Substitutions in a minibinder against holo-[acyl-carrier-protein] synthase

An arginine-rich surface poses a mixed chemical problem: each side chain ends in a positive charge that needs water or a polar partner, yet its long stem can pack against nonpolar groups. This site on holo-[acyl-carrier-protein] synthase from Actinomycetes combined a helix of arginines and small residues with a proline-containing loop and a strand leading into acidic residues. A 94-residue helical minibinder had to accommodate them all.

Target sequence: MRGLGVDLVSLPEFAAQVREPGSAFLSGVLTPREARRVRARAGATSGAQPGSARFEEAVARHAGGLWAAKEAFIKAWSCALFGAPPLIGDTDVDWREIEVIHDEWNRPSLALHGHVAAACEESLGPSSSWRVLVSVSHDGSCAIAQVIIADAPA

Starting binder: NIEIAAKEEEIKELLAFIPLIVEWFKEKKKDKQSKEDVEEFLKNYAGFTEDEAKEILAKHSKDGKFSLEDILQMFKDVEAEMEAELEELKKKNQ

All structures and effects on binding were computed, not measured, with each verdict reflecting a model's assessment of the predicted interface. Each mutant was made from the baseline, the best design at that point, and compared with it. Substitutions always refer to the binder.

1. F17Y added a hydroxyl to a ring in the binder's first helix that lay against target R36, R39 and A40. The substitution was predicted to weaken binding, and the starting design remained the baseline. Y17 still met A40 and hydrogen-bonded to its backbone, but it no longer packed against the arginines, and binder W24 and F41 lost contact with target P50. The hydrogen bond apparently did not repay the lost packing.

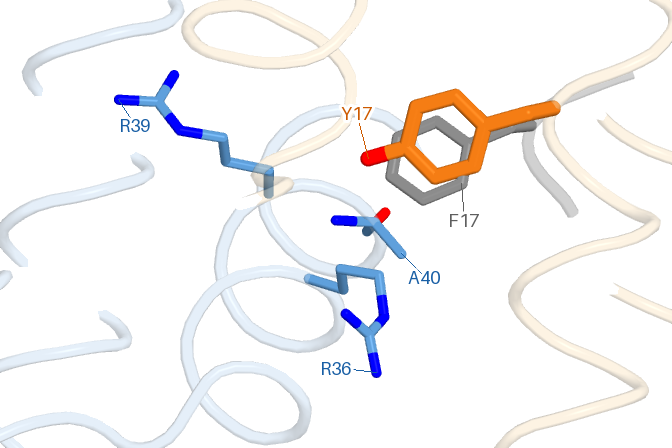
F17Y beside target R36, R39 and A40, with the old side chain in gray, the new one in orange and target residues in blue. The close-ups each come from a single predicted structure, whose polar contacts are dashed; the description keeps to bonds found in a majority of the models.

2. N44I+Y45F made neighboring positions in the second helix less polar. Binder N44 had formed a backbone hydrogen bond with target R39, while Y45 had rested on target P50 and F55. The pair was expected to reduce affinity and was dropped. I44 and F45 kept the same contacts, which left the result unexplained, and neither substitution could be blamed alone.

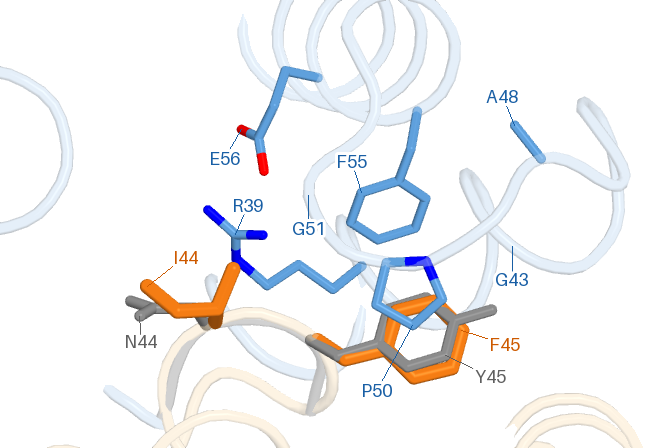
N44I+Y45F with nearby target residues, including R39, P50, G51 and F55.

3. E23D shortened an acidic side chain in the first helix that only grazed target Q49. Predicted binding was essentially unchanged, so E23 stayed. Aspartate had the same marginal contact, suggesting that side-chain length mattered little here.

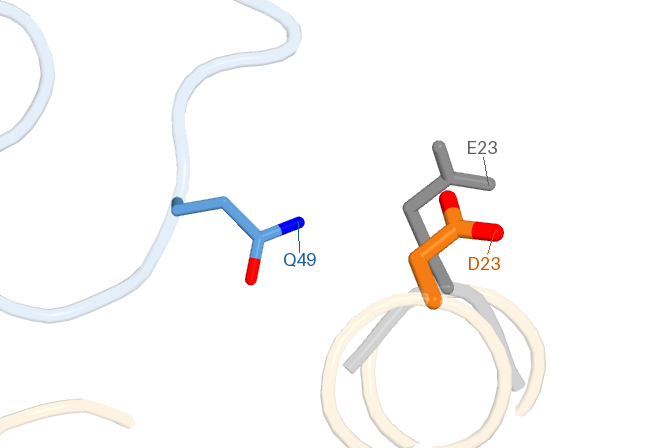
E23D near target Q49.

4. L20M+M82F altered the first and fourth helices. Binder L20 had sat against target G43, and M82 had only brushed target R36. Together the substitutions were predicted to strengthen binding, and this mutant became the baseline. M20 packed against target F55, while F82 remained at the fringe of R36. Binder W24 and F41 lost their contacts with target P50, as did binder E27 with target Q49. A flexible, unbranched methionine reaching an aromatic ring was a plausible source of the gain, but neither substitution was tested alone.

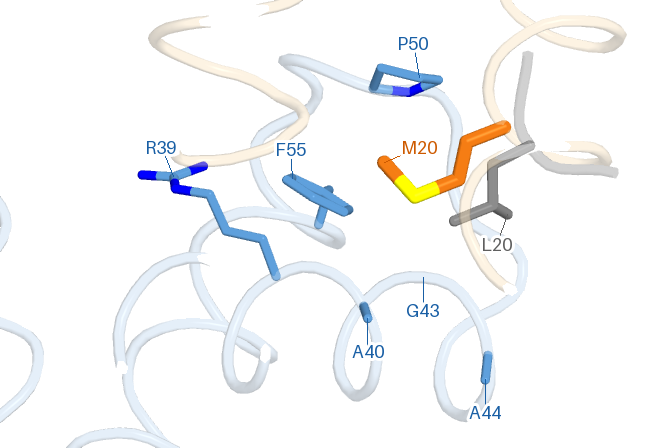
L20M among target residues including G43, P50 and F55.

5. A16L enlarged a first-helix alanine that had scarcely reached target A40. Affinity was expected to improve, and L16 joined M20 and F82 in the baseline. The leucine packed against A40, and binder M20 gained a contact with target P50. The small target alanine probably left room for a larger nonpolar partner, allowing leucine to extend the hydrophobic patch formed by binder F17 and M20.

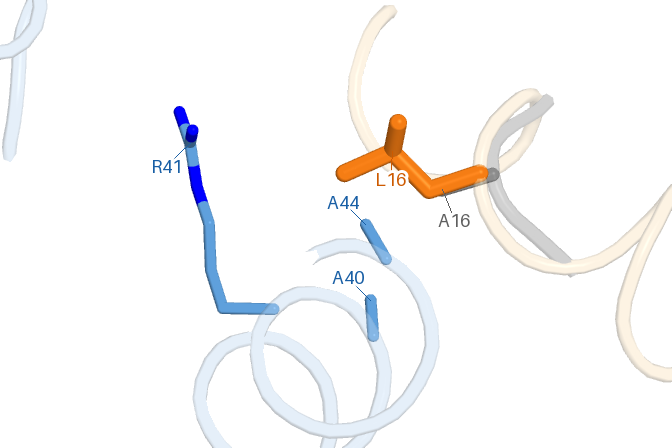
A16L facing target A40, R41 and A44.

6. Y45H placed a smaller, more polar ring in the second helix, where the baseline's tyrosine lay against target P50 and G51. No clear change in binding was predicted, and tyrosine was retained. H45 kept the P50 contact but not the one with G51. A ring against the proline may have been sufficient.

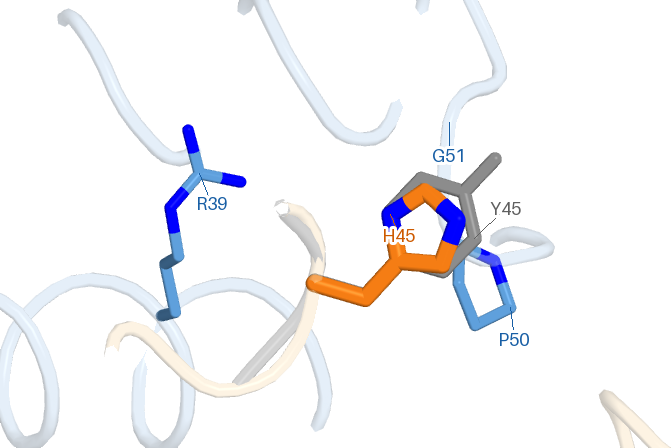
Y45H with target R39, P50 and G51.

7. L42I+S61E changed a second-helix leucine and a loop serine, neither of which had any consistent contact with the target. This mutant was predicted to weaken binding greatly and was discarded. It could not be placed reliably on the target, so no new contacts could be read. A beta-branched residue in the helix or a new charge in the loop might have disturbed the binder's own fold, though the effects could not be separated.

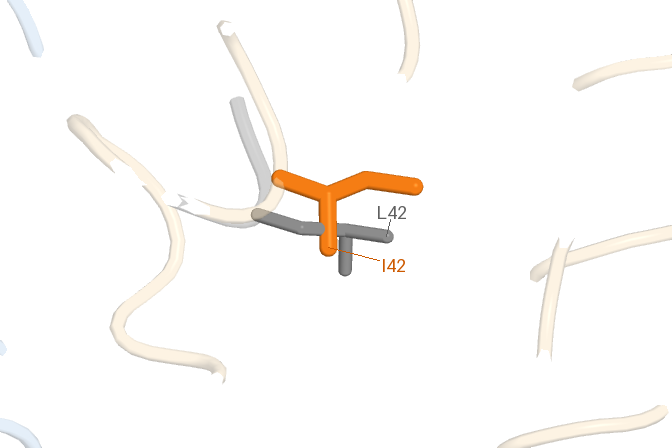
L42I in the binder, with no target residue near enough to be shown.

8. N44Q lengthened the second-helix amide whose residue formed a backbone hydrogen bond with target R39. Expected affinity stayed about level, and the baseline was kept. Q44 preserved the bond, as isoleucine had in mutant 2, consistent with an interaction that depended little on the side chain.

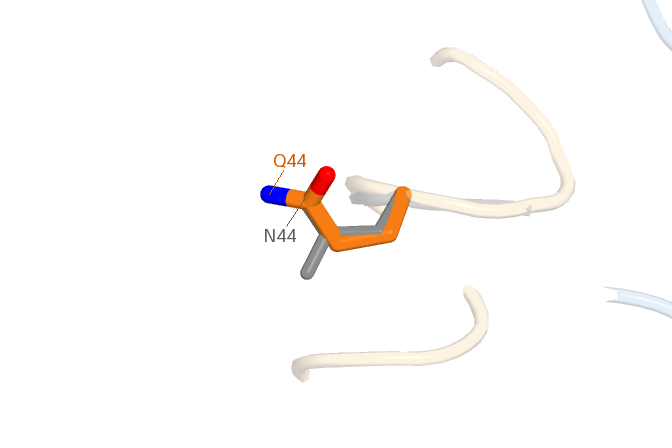
N44Q in the binder, with no target residue within drawing range.

9. A46D introduced a negative charge at a second-helix position in faint contact with target R36 and R39. A large reduction in affinity was expected, so alanine stayed. D46 only skimmed target A35, R36 and R39 and formed no salt bridge, while binder L16 gained packing against target A44. The contacts did not account for so large a loss. The carboxylate may have been partly shielded from water without finding a partner, or aspartate may have destabilized the helix.

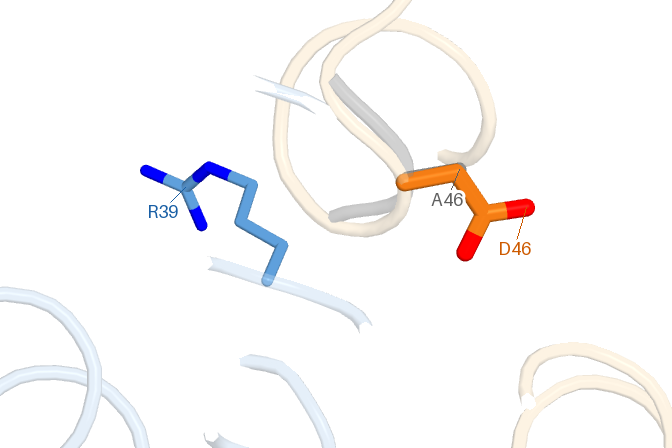
A46D near target R39.

10. E27A+Y45H combined a truncation in the first helix with the histidine from mutant 6. In the baseline, binder E27 was again packed against target Q49, and Y45 lay on target P50 and G51. The combination was predicted to leave binding much as it was and was not adopted. A27 hardly reached Q49, H45 kept only P50, and binder E23 lost a hydrogen bond to Q49. These contacts with Q49 therefore seemed to contribute little.

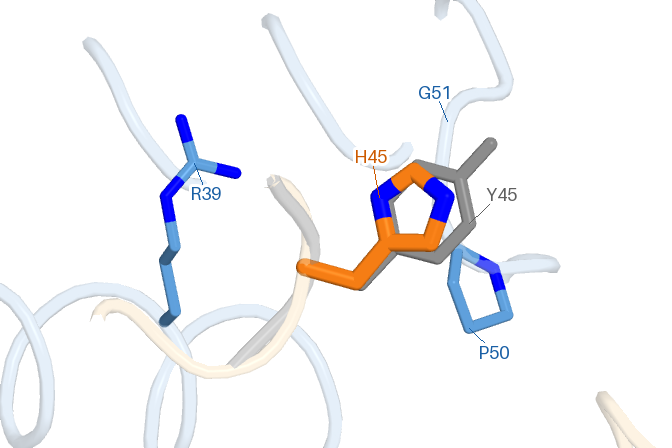
Y45H, from E27A+Y45H, beside target R39, P50 and G51.

11. F17W+M20Y put bulkier aromatics on successive turns of the first helix. Binder F17 had packed against target R36 and A40, and M20 against target P50 and F55. Binding was predicted to weaken sharply, and both substitutions were rejected. W17 contacted R39 and A40 but lost R36. Y20 lay against target G43 and P50 and hydrogen-bonded to the G43 backbone, but lost F55. The larger rings probably fitted this patch poorly, although their separate roles were unresolved. As with F17Y, a new hydrogen bond came alongside the loss of existing packing.

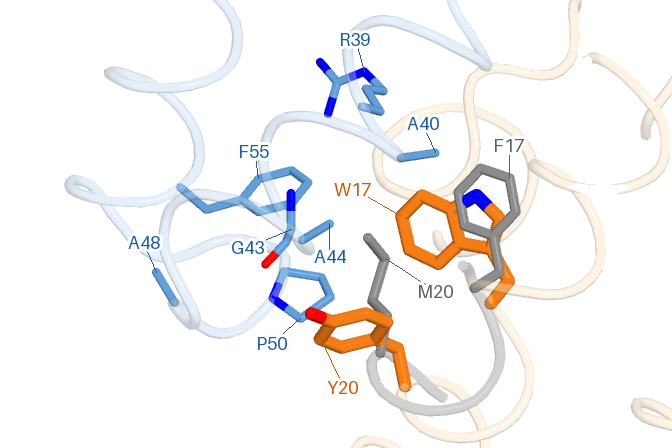
F17W+M20Y among target residues including R39, A40, G43, P50 and F55.

12. E9G removed a first-helix side chain that formed a salt bridge with target R37 and packed against target H102 and D103. The mutant was expected to have about the same affinity, leaving the baseline in place. G9 made only glancing contact with target H102, D103 and E104, while binder K12 gained a hydrogen bond to the E104 backbone. That bond may have compensated, or the bridge may have been dispensable because binder E13 also paired with R37.

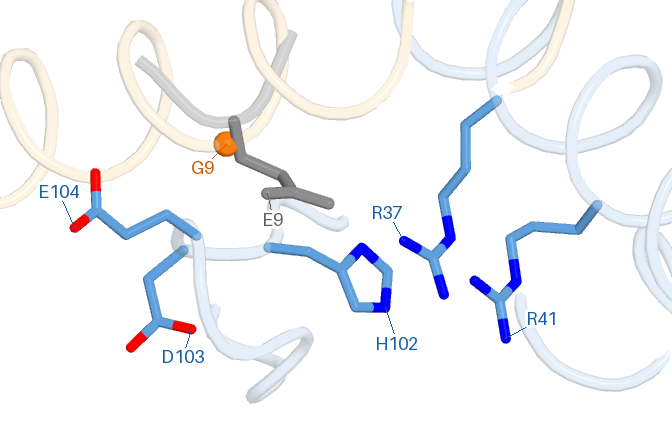
E9G with target R37, R41, H102, D103 and E104.

13. E9G+E27A removed glutamates from both ends of the first helix's contact surface. E9 had engaged target R37, H102 and D103, and E27 had met target Q49. The prediction showed no appreciable shift in binding, and neither substitution was carried forward. Both small residues made only slight contact. Binder K12 again bonded to the backbone of target E104, and binder K7 came near the like charge of target R33. Neither glutamate appeared essential, even when they were removed together.

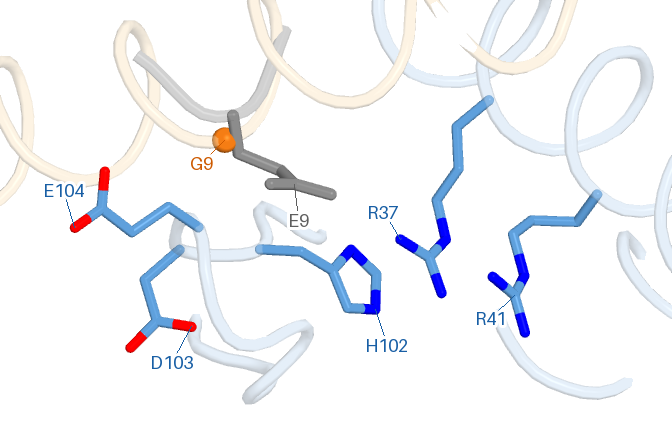
E9G, from E9G+E27A, near target R37, H102, D103 and E104.

14. E9K reversed the charge of the residue that bridged to target R37 and rested on target H102 and D103. Binding was predicted to be roughly unaffected, and E9 was kept. K9 sat close to the positive R37, but packed along target H102, D103 and E104 and hydrogen-bonded to target N106. With basic and acidic target residues both nearby, the position could apparently accommodate either charge.

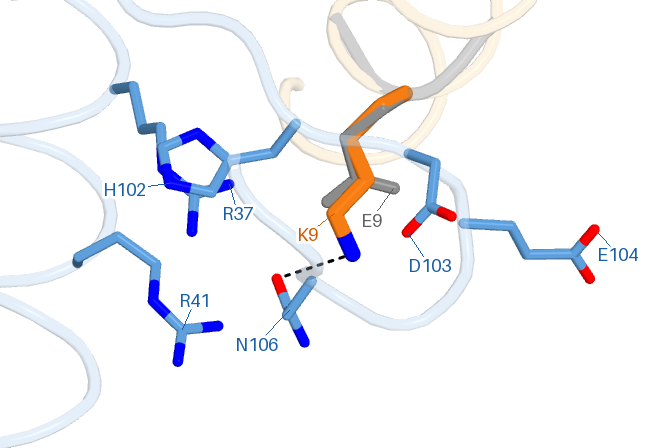
E9K among target residues including R37, H102, D103, E104 and N106.

15. E9A left a methyl group in place of the glutamate that contacted target R37, H102 and D103. Expected affinity was comparable to that of the baseline, which was retained. A9 packed against D103, binder E3 gained a salt bridge with target R33, and binder E8 packed against target E104. Taken with the glycine and lysine results, this suggested that position 9 was permissive, perhaps because nearby polar contacts could rearrange.

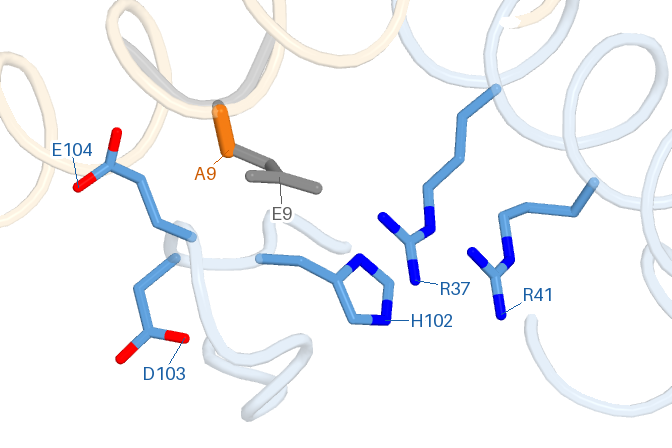
E9A with target R37, R41, H102, D103 and E104.

The best design overall was mutant 5, which carried A16L+L20M+M82F relative to the start. It was predicted to bind far better than the starting binder, and its interface was modelled with confidence.

Final binder: NIEIAAKEEEIKELLLFIPMIVEWFKEKKKDKQSKEDVEEFLKNYAGFTEDEAKEILAKHSKDGKFSLEDILQMFKDVEAEFEAELEELKKKNQ

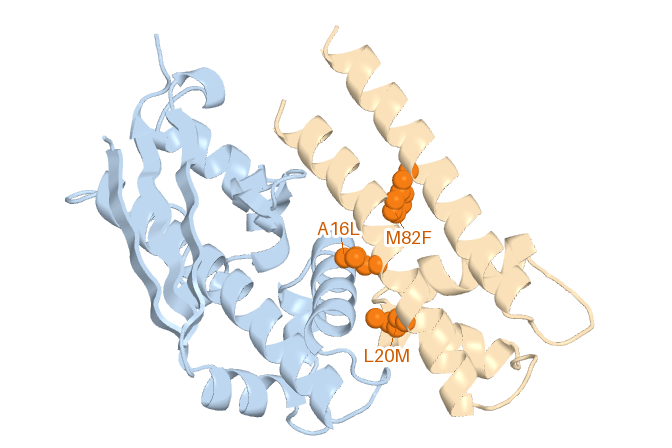
The whole final complex, with the target in pale blue, the binder in pale orange and the side chains that differ from the start as orange spheres.

For this target, the predictions favored a nonpolar patch on the binder's first helix: leucine at 16 against target A40, phenylalanine at 17 against target R36 and A40, and methionine at 20 against target P50 and F55. The benefit of L16 was isolated, whereas M20 arrived together with the peripheral F82. Acidic binder residues met the neighboring target arginines, E10 pairing with R33 and R36, E13 with R37, and E52 with R36. Binder I2 and A6 covered target I101, while binder F48 and T49 lay against target R36 and P32, respectively. These supporting positions were never varied, so their importance remained untested.

The predictions tolerated glycine, alanine or lysine at binder position 9, aspartate at 23, alanine at 27, glutamine at 44 and histidine at 45, without clear gain. They disfavored tyrosine at 17 and the N44I+Y45F pair, and strongly disfavored F17W+M20Y, aspartate at 46 and L42I+S61E away from the interface. Overall, they favored well-fitted nonpolar packing beside the existing salt bridges, and argued against trading that packing for hydrogen bonds or adding an acid merely because arginines were near.